Nanobody variants against a Nocardia Roadblock/LAMTOR2 domain-containing protein

Target sequence: MVAWRETASDLAQSDLDGLLDEALTVAEQRLTEHGQLVPFGLVVDRKGTTQLITAEAAGATQSLALGTAAIGAMRSRIRAAALVVDVRLPDTGGDGVEVFLEHAEGIALTVLEPYRLEGENLSVSPLEASTAQRRIWR

Starting nanobody, numbered sequentially like the target: QVQLQESGGGLVEAGGSLRLSCLGSGLISSLYAVGWFRQAPGKEREFVASIRMRSGLTNYADSVKGRFTISRDNAKNTVYLQMSSLKPEDTAVYYCAGRPGILLTVWGQGTQVTVSS

All structures and effects on binding here are computed estimates, and none has been tested experimentally.

What does the change Ile102Leu do in the binder's CDR3 loop, where isoleucine nestles among target Trp4, Leu16, Asp17, Leu20 and Leu109 and its backbone hydrogen-bonds to Arg5 and Asp17? The variant scores far below the starting design, which remains the incumbent. The model cannot place it reliably. Leucine is equally hydrophobic but branches farther from the backbone, so this site probably selects for shape.

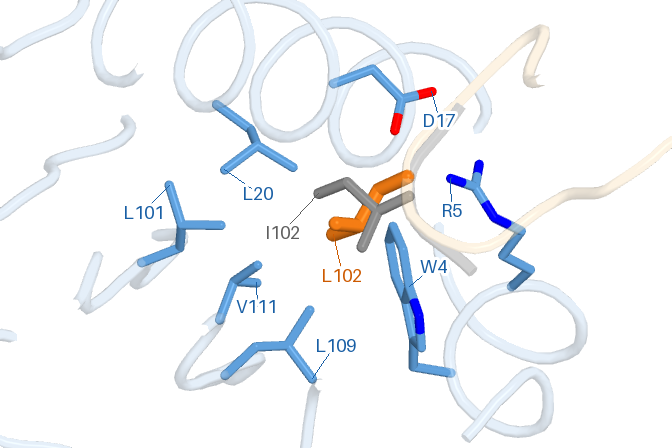
Ile102Leu with target Trp4, Leu20 and Leu109, showing the old side chain in gray, the new in orange and target residues in blue. Dashes in these pictures mark polar contacts in a single prediction; some don't hold up in repeat predictions, and the text doesn't count them.

What about Leu57Glu with Arg99Ser, when Leu57 in CDR2 lies against target Glu28 and Arg99 in CDR3 grazes target Leu127? Predicted binding is much weaker, with no dependable docking. Glu57 might be repelled by Glu28, though losing the arginine could also matter.

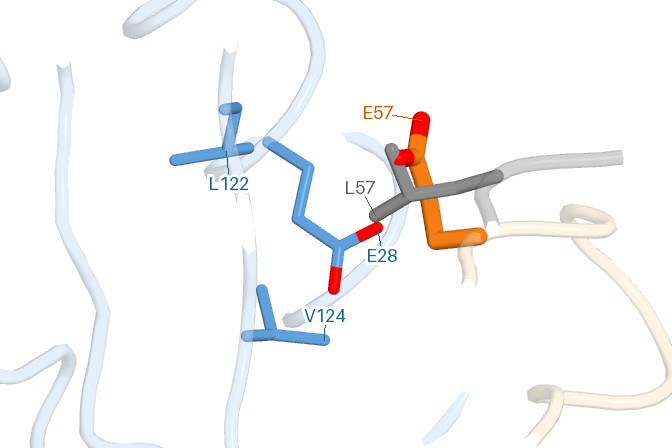
Leu57Glu with target Glu28, Leu122 and Val124.

How do Ser55Thr and Leu57Trp fare together in CDR2, where the serine has no lasting contact and the leucine meets target Glu28? The variant is far less likely to bind, by the model, and its position is uncertain. Both changes add bulk, so crowding is plausible, but neither can be singled out.

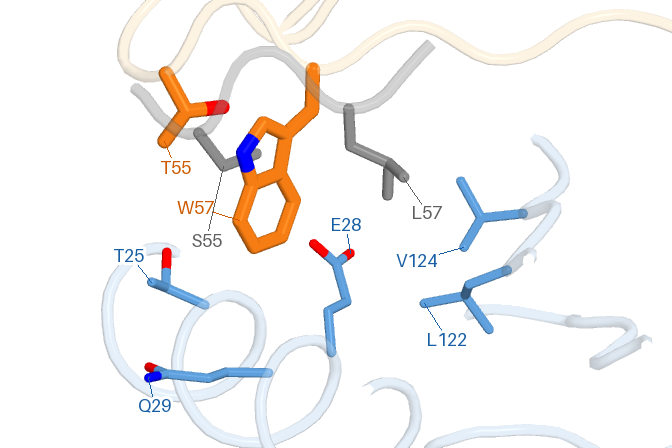
Ser55Thr and Leu57Trp with target Thr25, Glu28 and Gln29.

What follows from Gly101Asn, at a CDR3 glycine that just brushes target Arg5 and Asp17? It scores far below the incumbent, and no reliable complex emerges. Glycine may allow a turn or close approach that a side chain hinders.

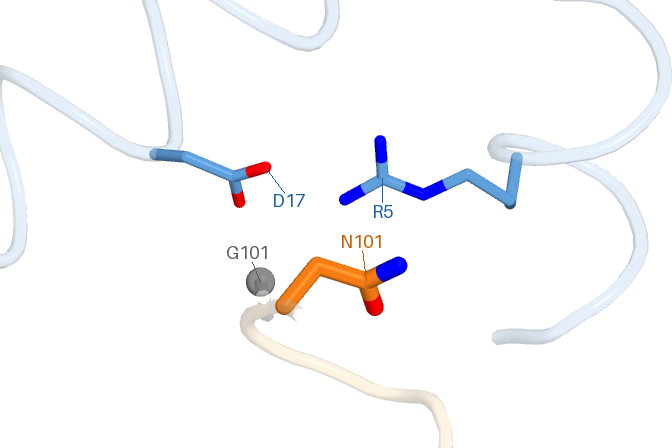
Gly101Asn with target Arg5 and Asp17.

What happens with Arg52Pro and Leu57Glu in CDR2? Arg52 touches target Leu24 and forms salt bridges with Glu28 and Glu113, while Leu57 adjoins Glu28. Predicted binding is far weaker, and the docking is unresolved. Removing a positive charge and adding a negative one probably suits this acidic patch poorly, and proline may also distort the loop.

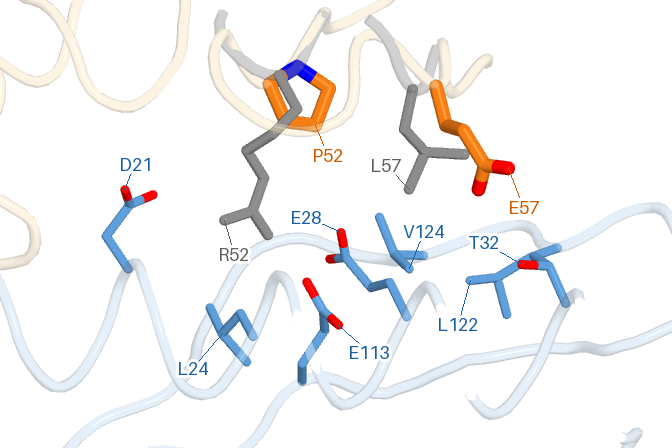
Arg52Pro and Leu57Glu, overlaid on the earlier design's pose, with target Leu24, Glu28 and Glu113.

And Arg54Lys with Gly101Arg, when Arg54 in CDR2 pairs with target Asp21 and Glu22, and Gly101 skims target Arg5 and Asp17? The variant scores below the incumbent and has no trustworthy placement. Lysine keeps the charge, so the large side chain replacing glycine is the likelier cause, although the two are not separated here.

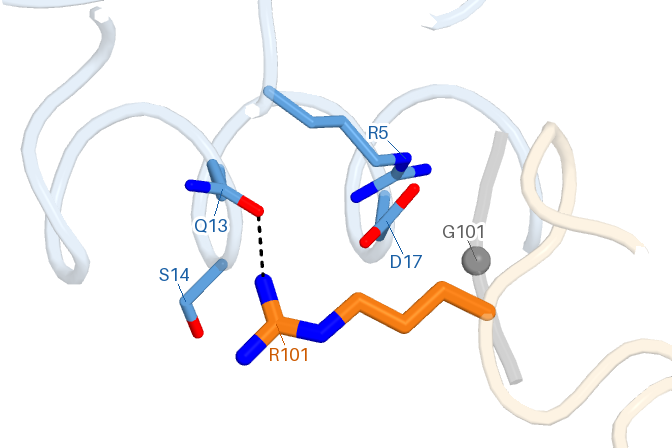
Gly101Arg with target Arg5, Gln13, Ser14 and Asp17.

What comes of Arg99Leu and Ile102Lys, replacing a light touch on target Leu127 and the contacts around target Trp4, Leu16 and Leu20? By the model, binding becomes much less likely, with no settled arrangement. Burying lysine's charge among hydrophobic residues would be costly, though the change at 99 may contribute.

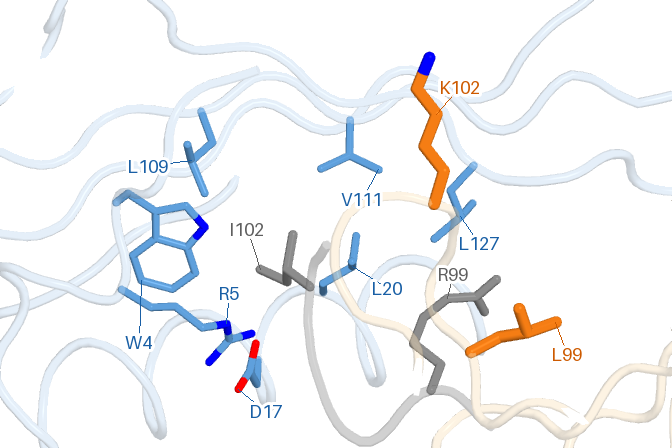
Arg99Leu and Ile102Lys, overlaid on the earlier design's pose, with target Trp4, Leu20 and Leu127.

How does the binder respond to Arg52Lys with Leu104Asn, given that Arg52 bridges target Glu28 and Glu113 and Leu104 in CDR3 rests against target Arg5? Predicted binding is much weaker, and the model finds no convincing fit. Lysine offers fewer hydrogen bonds than arginine, and asparagine less nonpolar surface than leucine; either could matter.

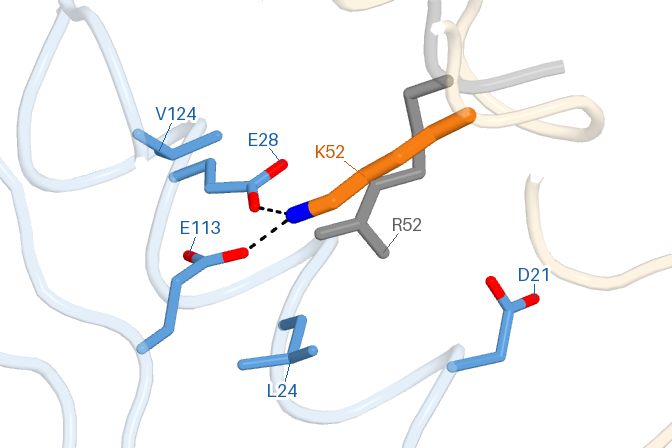
Arg52Lys with target Asp21, Glu28 and Glu113.

What does Tyr32Gln do in CDR1, where the tyrosine lies against target Asp17 and Asp21? It scores above the starting design and becomes the incumbent. Gln32 keeps the Asp21 contact and hydrogen-bonds to the backbone of Asp17. Binder Arg52 loses its bridge to Glu113 but gains hydrogen bonds to Thr25 and the Asp21 backbone. A slim, flexible amide seems to suit this polar helix face better than an aromatic ring.

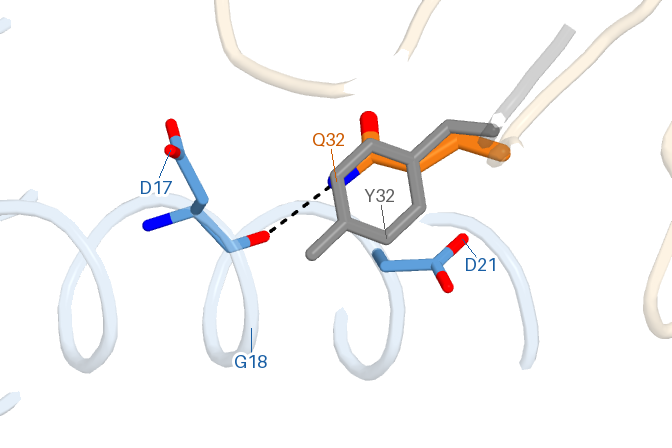
Tyr32Gln with target Asp17, Gly18 and Asp21.

What of Arg54Lys with Thr58Leu in CDR2? Arg54 bridges target Asp21 and Glu22 and touches Thr25, while Thr58 grazes target Leu122. Predicted binding is stronger, and both changes pass into the new incumbent. Lys54 keeps both salt bridges and the Thr25 contact, Leu58 still only grazes Leu122, and binder Ser55 gains a hydrogen bond to Glu28. That bond may help, but neither change can take the credit alone.

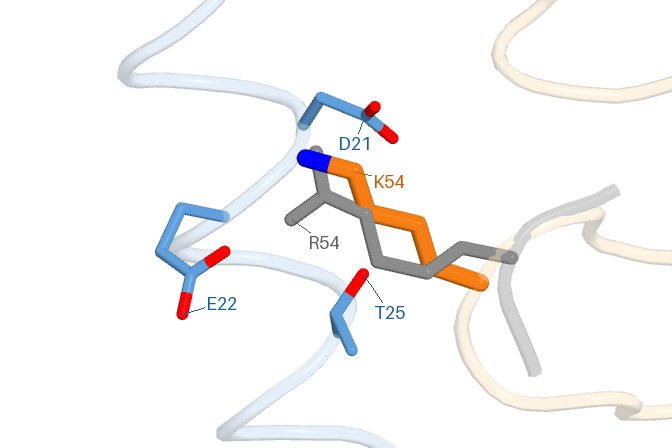
Arg54Lys with target Asp21, Glu22 and Thr25.

How does Arg52His compare, now that the arginine forms salt bridges with target Asp21 and Glu28 and hydrogen bonds with Thr25 and the Asp21 backbone? It scores about level with the incumbent and is not kept. His52 touches and hydrogen-bonds to Glu28, and binder Ser55 gains close contact there too. The salt bridges appear dispensable in this setting, perhaps because histidine still partners Glu28.

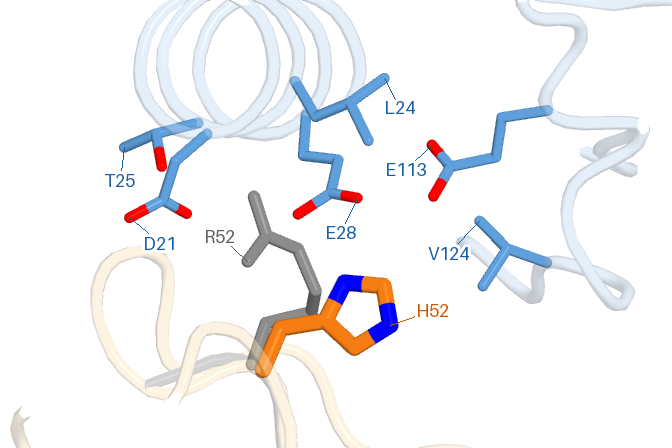
Arg52His with target Asp21, Thr25 and Glu28.

What does Ser55Lys bring, at a serine that touches target Thr25 and hydrogen-bonds to Glu28? The variant is much less likely to bind, by the model. Lys55 still meets Thr25 but makes no bond to Glu28. Binder Lys54 loses Thr25, and Leu57 loses target Leu122 and Val124. The long side chain probably displaces the loop, despite a charge that complements the surface.

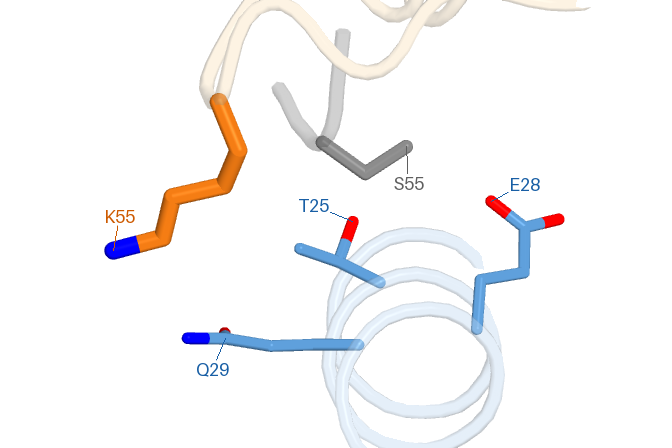
Ser55Lys with target Thr25, Glu28 and Gln29.

What results from Arg52Asn and Leu104Asp, where Arg52 engages target Asp21, Thr25 and Glu28, and Leu104 meets target Arg5? The pair scores far below the incumbent and cannot be placed with confidence. Asparagine may be too short, or aspartate a poor substitute for leucine's nonpolar contact, even beside a positive residue.

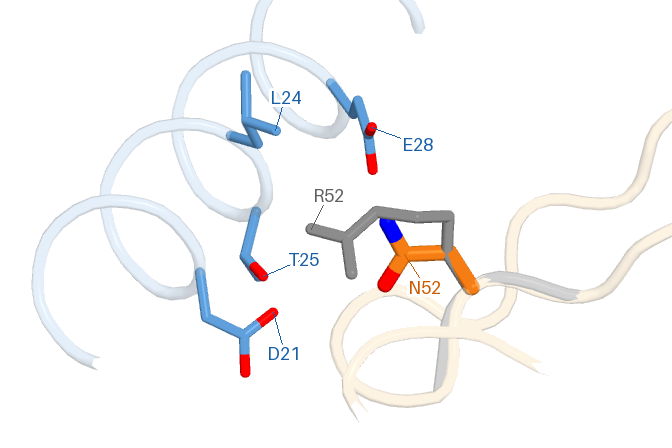
Arg52Asn and Leu104Asp, overlaid on the earlier design's pose, with target Asp21, Thr25 and Glu28.

What is the effect of Leu103Val, at a CDR3 leucine touching target Met1, Leu127 and Ala129? Predicted binding is essentially unchanged, and the incumbent stays. The shorter valine reaches only Met1, suggesting that the other two contacts contribute little.

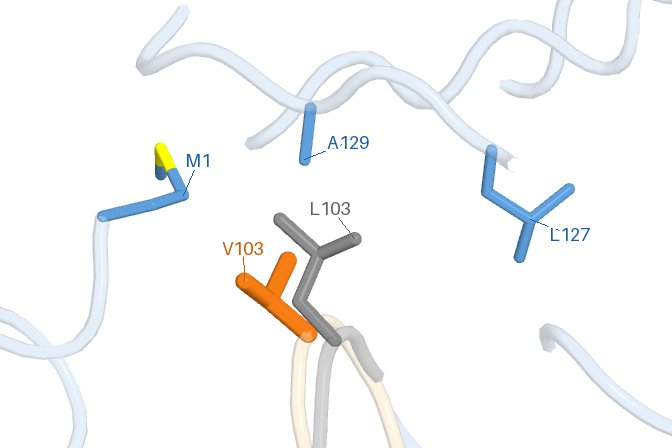
Leu103Val with target Met1, Leu127 and Ala129.

And if Leu103Val, at that same leucine, is joined by Pro100Ala, at a CDR3 proline with no stable target contact? The variant is about as likely to bind as the incumbent, by the model, and is set aside. Ala100 brushes target Asp17, Val103 touches Met1, and binder Ile102 gains contact with Leu109. Proline's rigidity seems unnecessary here.

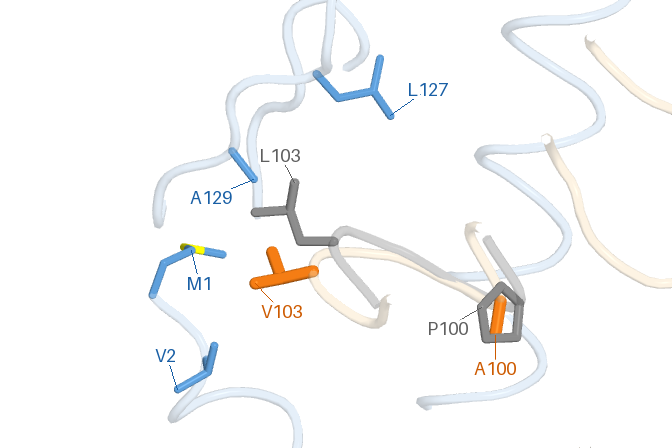
Pro100Ala and Leu103Val with target Met1, Leu127 and Ala129.

How does Ala33Trp fare with Leu103Val, when Ala33 in CDR1 makes no lasting contact and Leu103 meets target Met1, Leu127 and Ala129? The variant scores above the incumbent and replaces it. The binder shifts, with Trp33 against target Val124 and Val103 against Arg5. Framework Phe47 gains Ser123 and Val124. Binder Arg52 gains Leu24 but loses its close packing with Glu28 and its hydrogen bonds to Thr25 and the Asp21 backbone. Since Leu103Val alone is neutral, tryptophan probably drives the gain by filling space beside Val124.

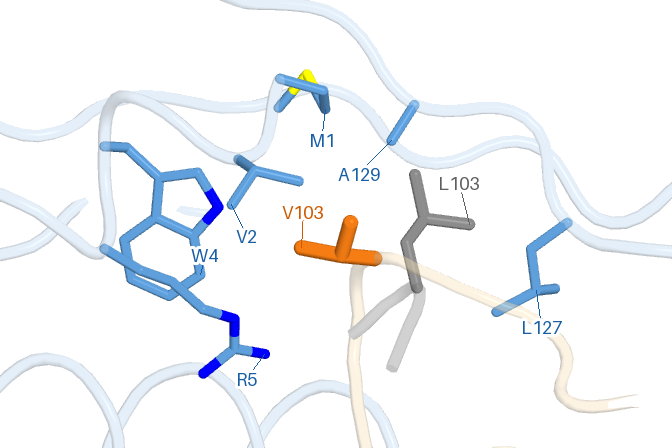
Leu103Val with target Met1, Trp4 and Arg5.

This variant is the best overall, carrying Tyr32Gln, Ala33Trp, Arg54Lys, Thr58Leu and Leu103Val. Its predicted binding is far stronger than the starting design's, and its interface is modeled with confidence.

Final sequence: QVQLQESGGGLVEAGGSLRLSCLGSGLISSLQWVGWFRQAPGKEREFVASIRMKSGLLNYADSVKGRFTISRDNAKNTVYLQMSSLKPEDTAVYYCAGRPGIVLTVWGQGTQVTVSS

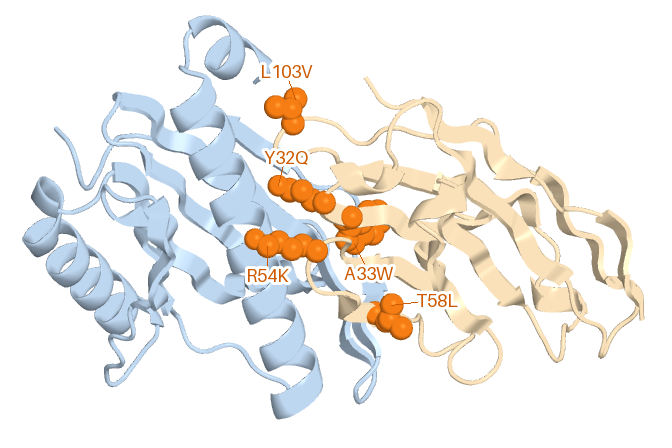
The final complex, with the target pale blue, the binder pale orange and side chains that differ from the start as orange spheres.

What does this target want from a binder? The predictions favor isoleucine at binder position 102, fitted among target Trp4, Leu16, Leu20, Leu101 and Leu109, with glycine just before it. Along the target's acidic helix they favor hydrogen-bonding partners: glutamine at 32 for Asp17, and arginine or histidine at 52 for Glu28. Around target Val124 and Pro126 they favor aromatic side chains, supplied by binder Trp33, Phe37 and Phe47. Positions 100 and 103 tolerate some trimming.

The predictions argue against leucine at 102, a side chain at 101 and lysine at 55. Lysine at 102, glutamate or tryptophan at 57, loss of Arg99 and polar residues at 104 also look unfavorable, though these appear only in paired changes.